Nanobody variants against a Chloroflexota phosphoribosyl-ATP pyrophosphatase

Target sequence: MRDILDELGEVIETRKRCPTPGSYTARLLANGDEILKKVGEEAVEVILAGKGQSDQRVIEEAADLLYHLLVLLAYRGLSLDDVRAELARRRH

Starting nanobody (VHH): EVQLLESGGGEVQPGGSLRLSCAASGFTFSDYQMSWYRQAPGKQREWVSEISKRGSISYAESVKGRFTISRDNAKNTLYLQMSSLRAEDTAVYYCAKPVGPYPISDEYHWGQGTLVTVKP

Backbone model:
Amino acid sequence: MRDILDELGEVIETRKRCPTPGSYTARLLANGDEILKKVGEEAVEVILAGKGQSDQRVIEEAADLLYHLLVLLAYRGLSLDDVRAELARRRH
Amino acid sequence: EVQLLESGGGEVQPGGSLRLSCAASGFTFSDYQMSWYRQAPGKQREWVSEISKRGSISYAESVKGRFTISRDNAKNTLYLQMSSLRAEDTAVYYCAKPVGPYPISDEYHWGQGTLVTVKP
């Protein structure tokens, strides 16, 4: 059974393999510096939401950050499974 | 219902300037990054610029230094200040809002467009 984060990772890999003109994900995957910029921006949005906005805003900004982290992983040839493996290793 | 209404297009001589506006309604404008796209006759729609929720900006290489995107969240309005216009900038310009806060599926809401014509 795949969860929504695994499904999102597959969509991102599809855009990496078959770029669609006008796709936001394809534009990010064509420029690693933009990916890094967006990860930083969404991290700040999570901080601002957590400090003074609603629970729903926190959820929305966290989802945006997770999306951009998945794009960064795909850009580097990595996946969410690599992150899961690292976290599992730390249970030691 | 999401509505995006572009205006400010027109005819201009090379080297001239125009300011495009996009009045937005039907959604919380400040929660979304917003973009400008354009479509020249016989061509595919191409991305021009985008501005994030907090005002961080990106431009297509072909317009850097000549176009300035901005937003006024209090007025629910997106702007594109165009200067040093060239014949190749002739196109219908579209305001674009992603379906969600960020486009996971490449789906956008589009305005009707505003025509910019740069005369030779």

The site on the target, phosphoribosyl-ATP pyrophosphatase, was mostly helical and highly charged. The starting binder's CDR2 faced an acidic stretch including target Glu41, Glu45, Glu61 and Asp64, with Lys37 alongside. CDR1 met target Lys38 and Arg57, the framework touched Gly22 and Arg27, and CDR3 reached Leu8, Arg15, Ser23 and Tyr24. Numbering is sequential along each chain and follows no antibody scheme. None of these binders was made or assayed, and all structures and outcomes are predictions. Each design was compared with the template, the best design up to that point.

K53Y+S58Y was predicted to be severely damaging. Binder Lys53 had formed salt bridges with target Glu42, Glu61 and Asp64, and binder Ser58 had hydrogen-bonded to target Glu34 and Lys37. The model could not place the mutant reliably, so lost charge and added bulk are only possible causes. The starting design remained the template.

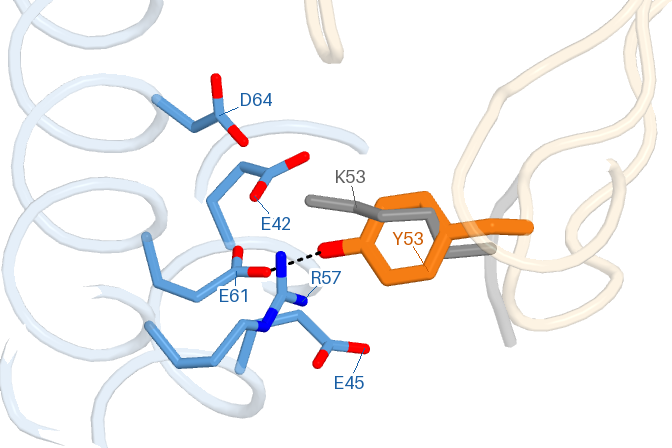
K53Y near target Glu42, Glu61 and Asp64, with the old side chain gray, the new one orange and target residues blue. The close-ups each come from a single predicted structure, whose polar contacts are dashed; the description keeps to bonds found in a majority of the models.

P101R+S105N was more likely to bind, by the model, and became the template. Binder Pro101 had only grazed target Asp64, whereas Arg101 formed salt bridges with Glu61 and Asp64, despite lying near target Arg57. Binder residue 105 brushed target Arg15 both before and after. Charge pairing is the plausible gain, though the mutations were not separated.

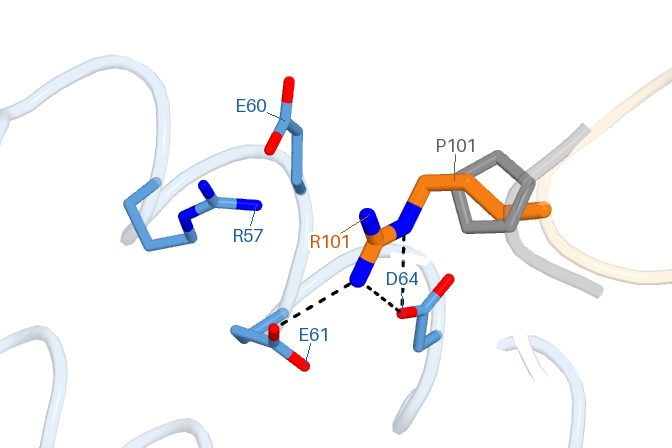
P101R beside target Arg57, Glu60, Glu61 and Asp64.

With S58R+D106I, modelled binding became far less likely. The mutations removed the hydroxyl of binder Ser58 and the carboxylate of Asp106, a residue that had paired with target Arg15 and hydrogen-bonded to Ser23 and the Tyr24 backbone. No dependable pose emerged to show what the replacements did.

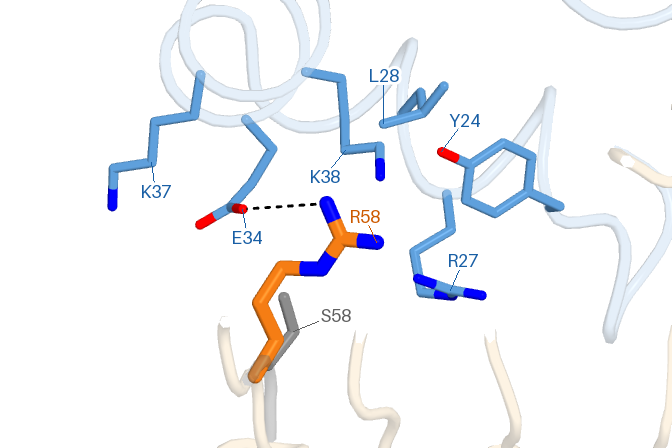
S58R among target Arg27, Glu34, Lys37 and Lys38.

R54Y+R101F was strongly damaging in the prediction. Binder Tyr54 lay against target Glu41 and Glu45 and hydrogen-bonded to Glu42, while binder Phe101 rested on target Glu60. The arginines' salt bridges to Glu45, Glu61 and Asp64 were gone, suggesting that aromatic packing was a poor substitute for positive charge on this acidic surface.

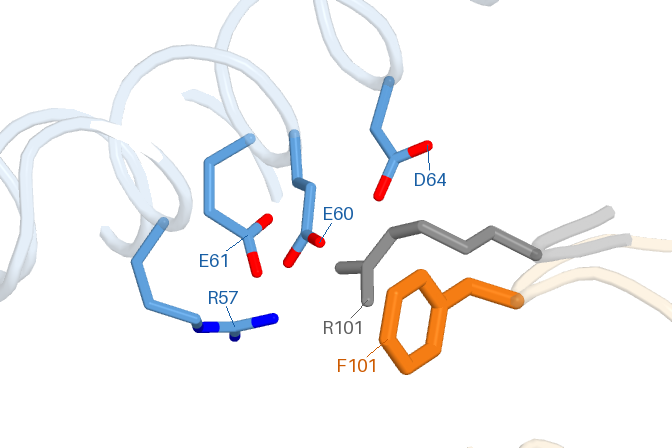
R101F with target Arg57, Glu60, Glu61 and Asp64.

Q33M+I104F was predicted to be advantageous. Binder residue 33 traded a hydrogen bond to target Lys38 for packing against Tyr24, and Lys38 now paired with binder Glu50. Binder Ile104 had touched target Leu8 and Tyr67; Phe104 lay against Tyr24, Tyr67 and His68, with its backbone hydrogen-bonded to Arg15. Binder Lys53 also gained a salt bridge to target Glu45, while coming near Arg57. Better burial of Tyr24, by either mutation, may have helped. Both joined Arg101 and Asn105 in the template.

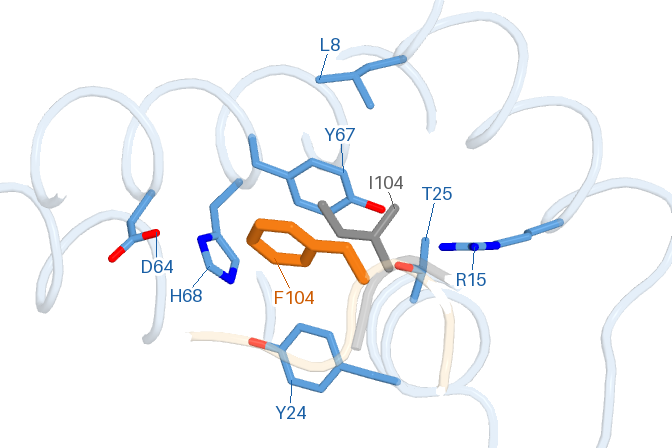
I104F amid target Leu8, Arg15, Tyr24, Tyr67 and His68.

S56R+D106T left the design far less likely to bind, by the model. Binder Arg56 turned the serine's hydrogen bond with target Glu41 into a salt bridge, but brought positive charge close to Lys37 and Lys38. Binder Thr106 touched target Tyr24 without the aspartate's hydrogen bonds. The pose shifted, and hydrogen bonds to target Gly22 and Lys37 were also lost.

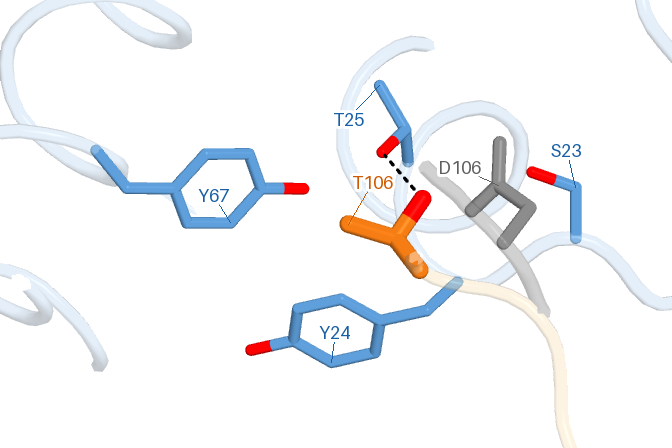
D106T near target Ser23, Tyr24 and Thr25, with the old binder laid onto the new pose.

For R54S+R101P, the predicted effect was damaging. Binder Ser54 scarcely reached target Glu45, the arginine's former partner. Binder Pro101 made no lasting contact where Arg101 had bridged to target Glu60, Glu61 and Asp64. Binder Lys53 exchanged Glu45 for Asp64, which apparently could not make up for the missing charges.

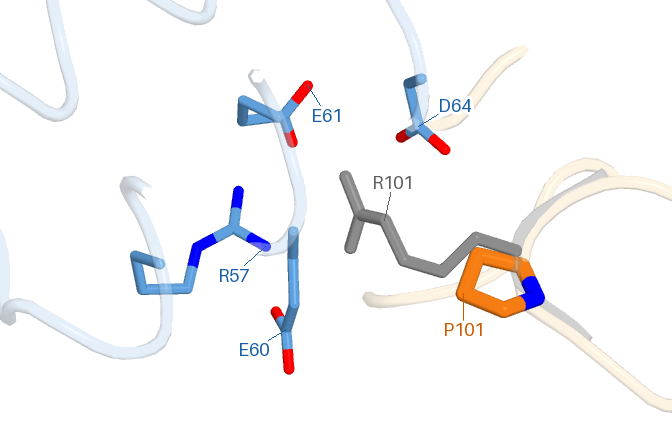
R101P opposite target Arg57, Glu60, Glu61 and Asp64.

S58H+P103T lowered the modelled likelihood of binding. Binder His58 kept a hydrogen bond to target Glu34 and added one to Glu41, but only leaned on Lys37, to which the serine had bonded. Binder Thr103 lost the proline's packing against target Tyr24, and framework Tyr37 lost its bonds to target Gly22 and Arg27. Either mutation could have unsettled the fit.

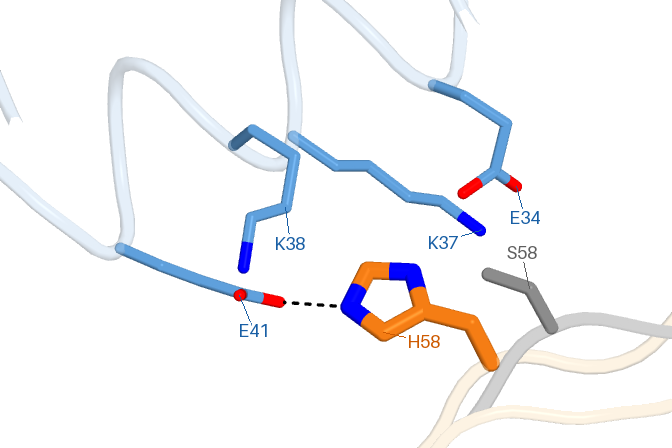
S58H beside target Glu34, Lys37, Lys38 and Glu41.

D106G+Y108E was predicted to be highly damaging. Neither new residue held a contact with the target. Binder Tyr108 had only skimmed target Tyr24 and Arg27, so losing the hydrogen bonds from binder Asp106 to target Ser23 and Tyr24 seems the likelier cause, although glycine's flexibility or the new charge could have contributed.

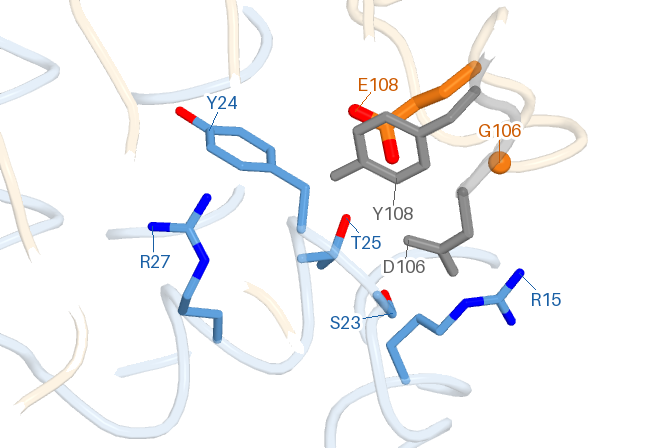
D106G+Y108E with target Arg15, Ser23, Tyr24 and Arg27.

The R101P+F104I design was less likely to bind, by the model. Binder Pro101 again gave up the salt bridges to target Glu60, Glu61 and Asp64. Binder Ile104 retained only target Tyr67 among the phenylalanine's partners. The result was consistent with a role for the arginine's charge, without isolating it.

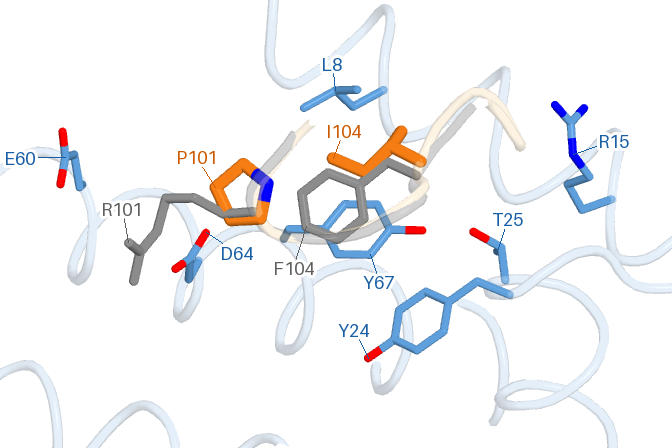
R101P+F104I near target Tyr24, Glu60, Asp64 and Tyr67.

F104L+N105E came out as severely damaging in the model. Binder Leu104 kept target Tyr67 and the backbone bond to Arg15, exchanging Tyr24 and His68 for Leu8. Binder Glu105, like the asparagine, made only glancing contact, while neighboring Asp106 lost its bond to the target Tyr24 backbone. These modest changes do not fully explain so large a drop.

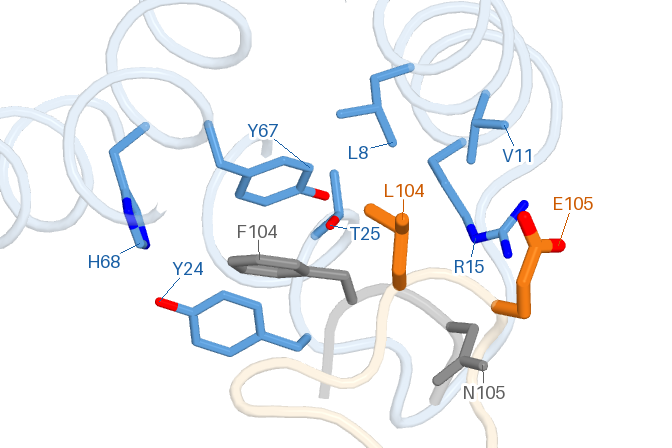
F104L+N105E among target Leu8, Val11, Arg15, Tyr24 and Tyr67.

M33W+K53H made predicted binding much less likely. Binder Trp33 lay against target Tyr24 as methionine had, but the bridge between binder Glu50 and target Lys38 disappeared. Binder His53, shorter than lysine and mostly neutral, lost the salt bridges to target Glu45 and Glu61. Reduced charge pairing probably mattered.

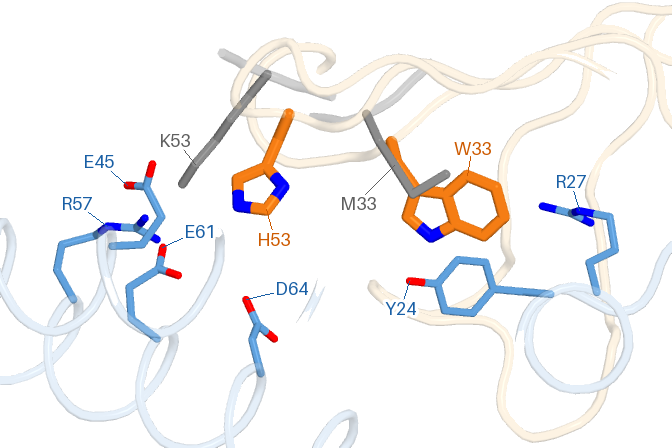
M33W+K53H with target Tyr24, Glu45, Glu61 and Asp64.

S56R+S58G was predicted to be damaging. Binder Arg56 bridged to target Glu34 and Glu41 but sat against Lys37 and near the like charge of Lys38. Binder Gly58 offered nothing in place of the serine's hydrogen bonds, and the backbone of binder Ile57 let go of target Lys37. The new salt bridges apparently did not repay those losses.

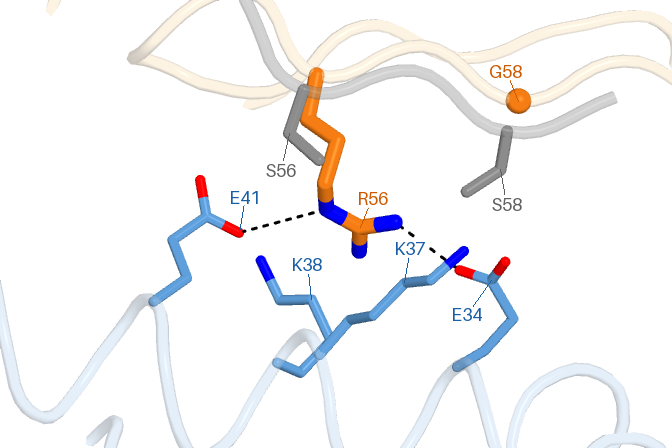
S56R+S58G facing target Glu34, Lys37, Lys38 and Glu41.

With E50Y+Y102L, the model judged binding less likely. Binder Tyr50 made only faint contacts where the glutamate had paired with target Arg27 and Lys38. Binder Leu102 stayed against target Asp64 and His68 but lost the tyrosine's contacts with Tyr24 and Glu42. Binder Arg101 also lost its bridges to Glu61 and Asp64, so the cost may have been largely electrostatic.

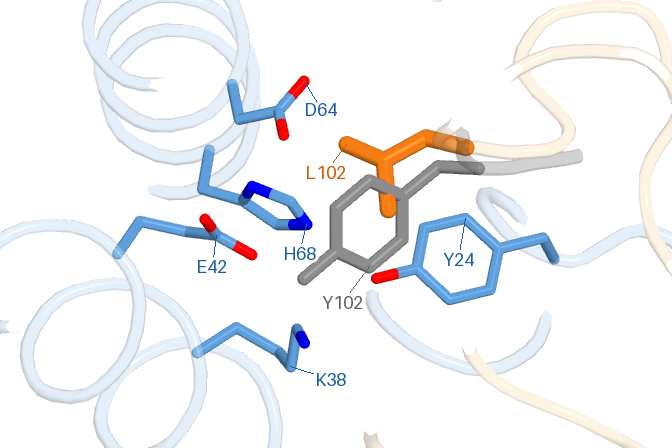
Y102L amid target Tyr24, Glu42, Asp64 and His68.

D31T+F104I had a damaging effect on predicted binding. Binder Thr31 could not keep the aspartate's salt bridge to target Arg57. Binder Ile104 packed against target Leu8 and Tyr67, leaving Tyr24 and His68, and binder Lys53 lost its bridge to target Glu45. The share due to each mutation was unresolved.

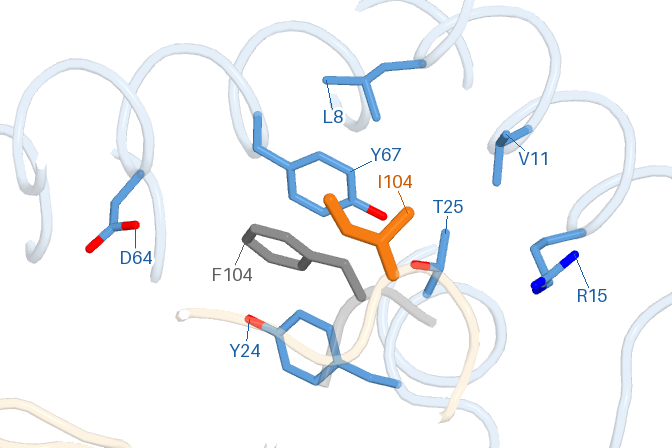
F104I beside target Leu8, Arg15, Tyr24 and Tyr67.

S56W+N105A was less likely to bind, according to the model. Binder Trp56 replaced a hydrogen bond to target Glu41 with packing against Glu41 and Val44, and binder Lys53 parted from target Glu45. Binder Ala105 gave up only a marginal contact with target Arg15, which points tentatively to the bulk at position 56.

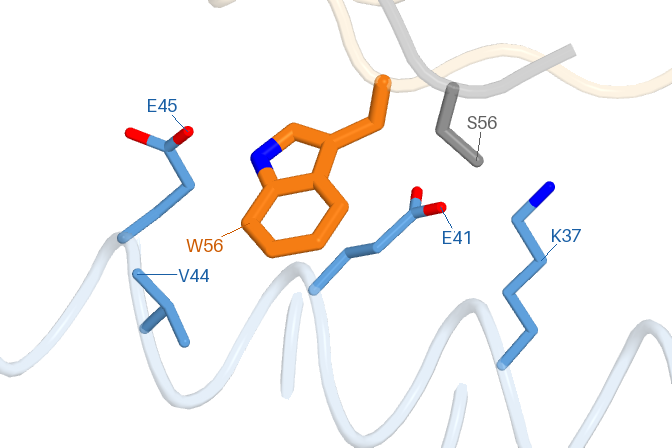
S56W near target Lys37, Glu41, Val44 and Glu45.

I57E+F104M was computed to be damaging. Binder Glu57 preserved the backbone hydrogen bond to target Lys37, while binder Met104 kept target Tyr67 but lost Arg15, Tyr24 and His68. A flexible methionine may have filled that patch less well; the contacts showed no cost from the glutamate.

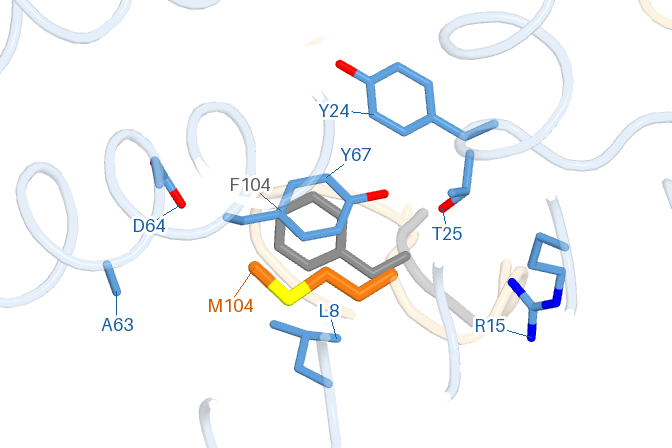
F104M with target Leu8, Arg15, Tyr24 and Tyr67.

Y102V+F104I was predicted to be advantageous and became the template. Binder Val102 gave up the tyrosine's hydrogen bond to target Glu42, kept Tyr24, Asp64 and His68, and added Tyr67. Binder Ile104 left target Tyr24 and His68 and lay against Leu8 and Tyr67. Since F104I had also appeared in less favorable designs, the two branched side chains may fit well together, or valine may have supplied the gain.

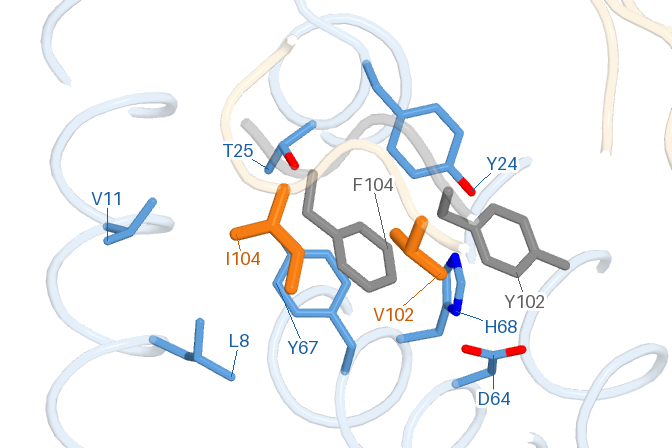
Y102V+F104I among target Leu8, Tyr24, Asp64, Tyr67 and His68.

That design was the best overall, differing from the start by Q33M+P101R+Y102V+S105N. By the model it was far more likely to bind than the start, with moderate confidence in its interface.

Final nanobody: EVQLLESGGGEVQPGGSLRLSCAASGFTFSDYMMSWYRQAPGKQREWVSEISKRGSISYAESVKGRFTISRDNAKNTLYLQMSSLRAEDTAVYYCAKPVGRVPINDEYHWGQGTLVTVKP

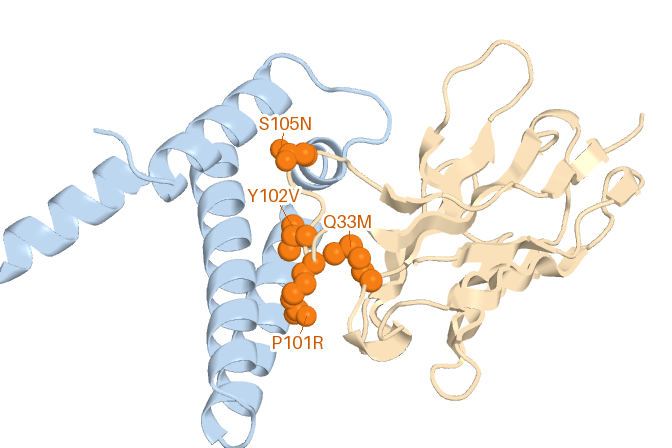
The final complex, with the target pale blue, the binder pale orange and side chains that differ from the start as orange spheres.

The predictions favored a binder that matched this target's charges patch by patch. Long, positive side chains at binder positions 53, 54 and 101 met target Glu45, Glu60, Glu61 and Asp64. Binder carboxylates answered the target's basic residues: Asp31 for Arg57, Glu50 for Arg27 and Lys38, and Asp106 for Arg15, with further hydrogen bonds to Ser23 and the Tyr24 backbone. Small serines at binder positions 56 and 58 suited the mixed charges of target Glu34, Lys37 and Glu41. Medium-sized nonpolar residues, binder Met33, Val102, Pro103 and Ile104, covered target Leu8, Tyr24, Tyr67 and His68, and Phe104 also served alongside Tyr102.

The predictions disfavored neutral replacements for those charged residues, aromatics included, as well as bulk at 56 or 58 and glycine at 58. Every design that replaced Asp106 fared far worse. Because all mutations came in pairs, these preferences for individual positions remain inferences.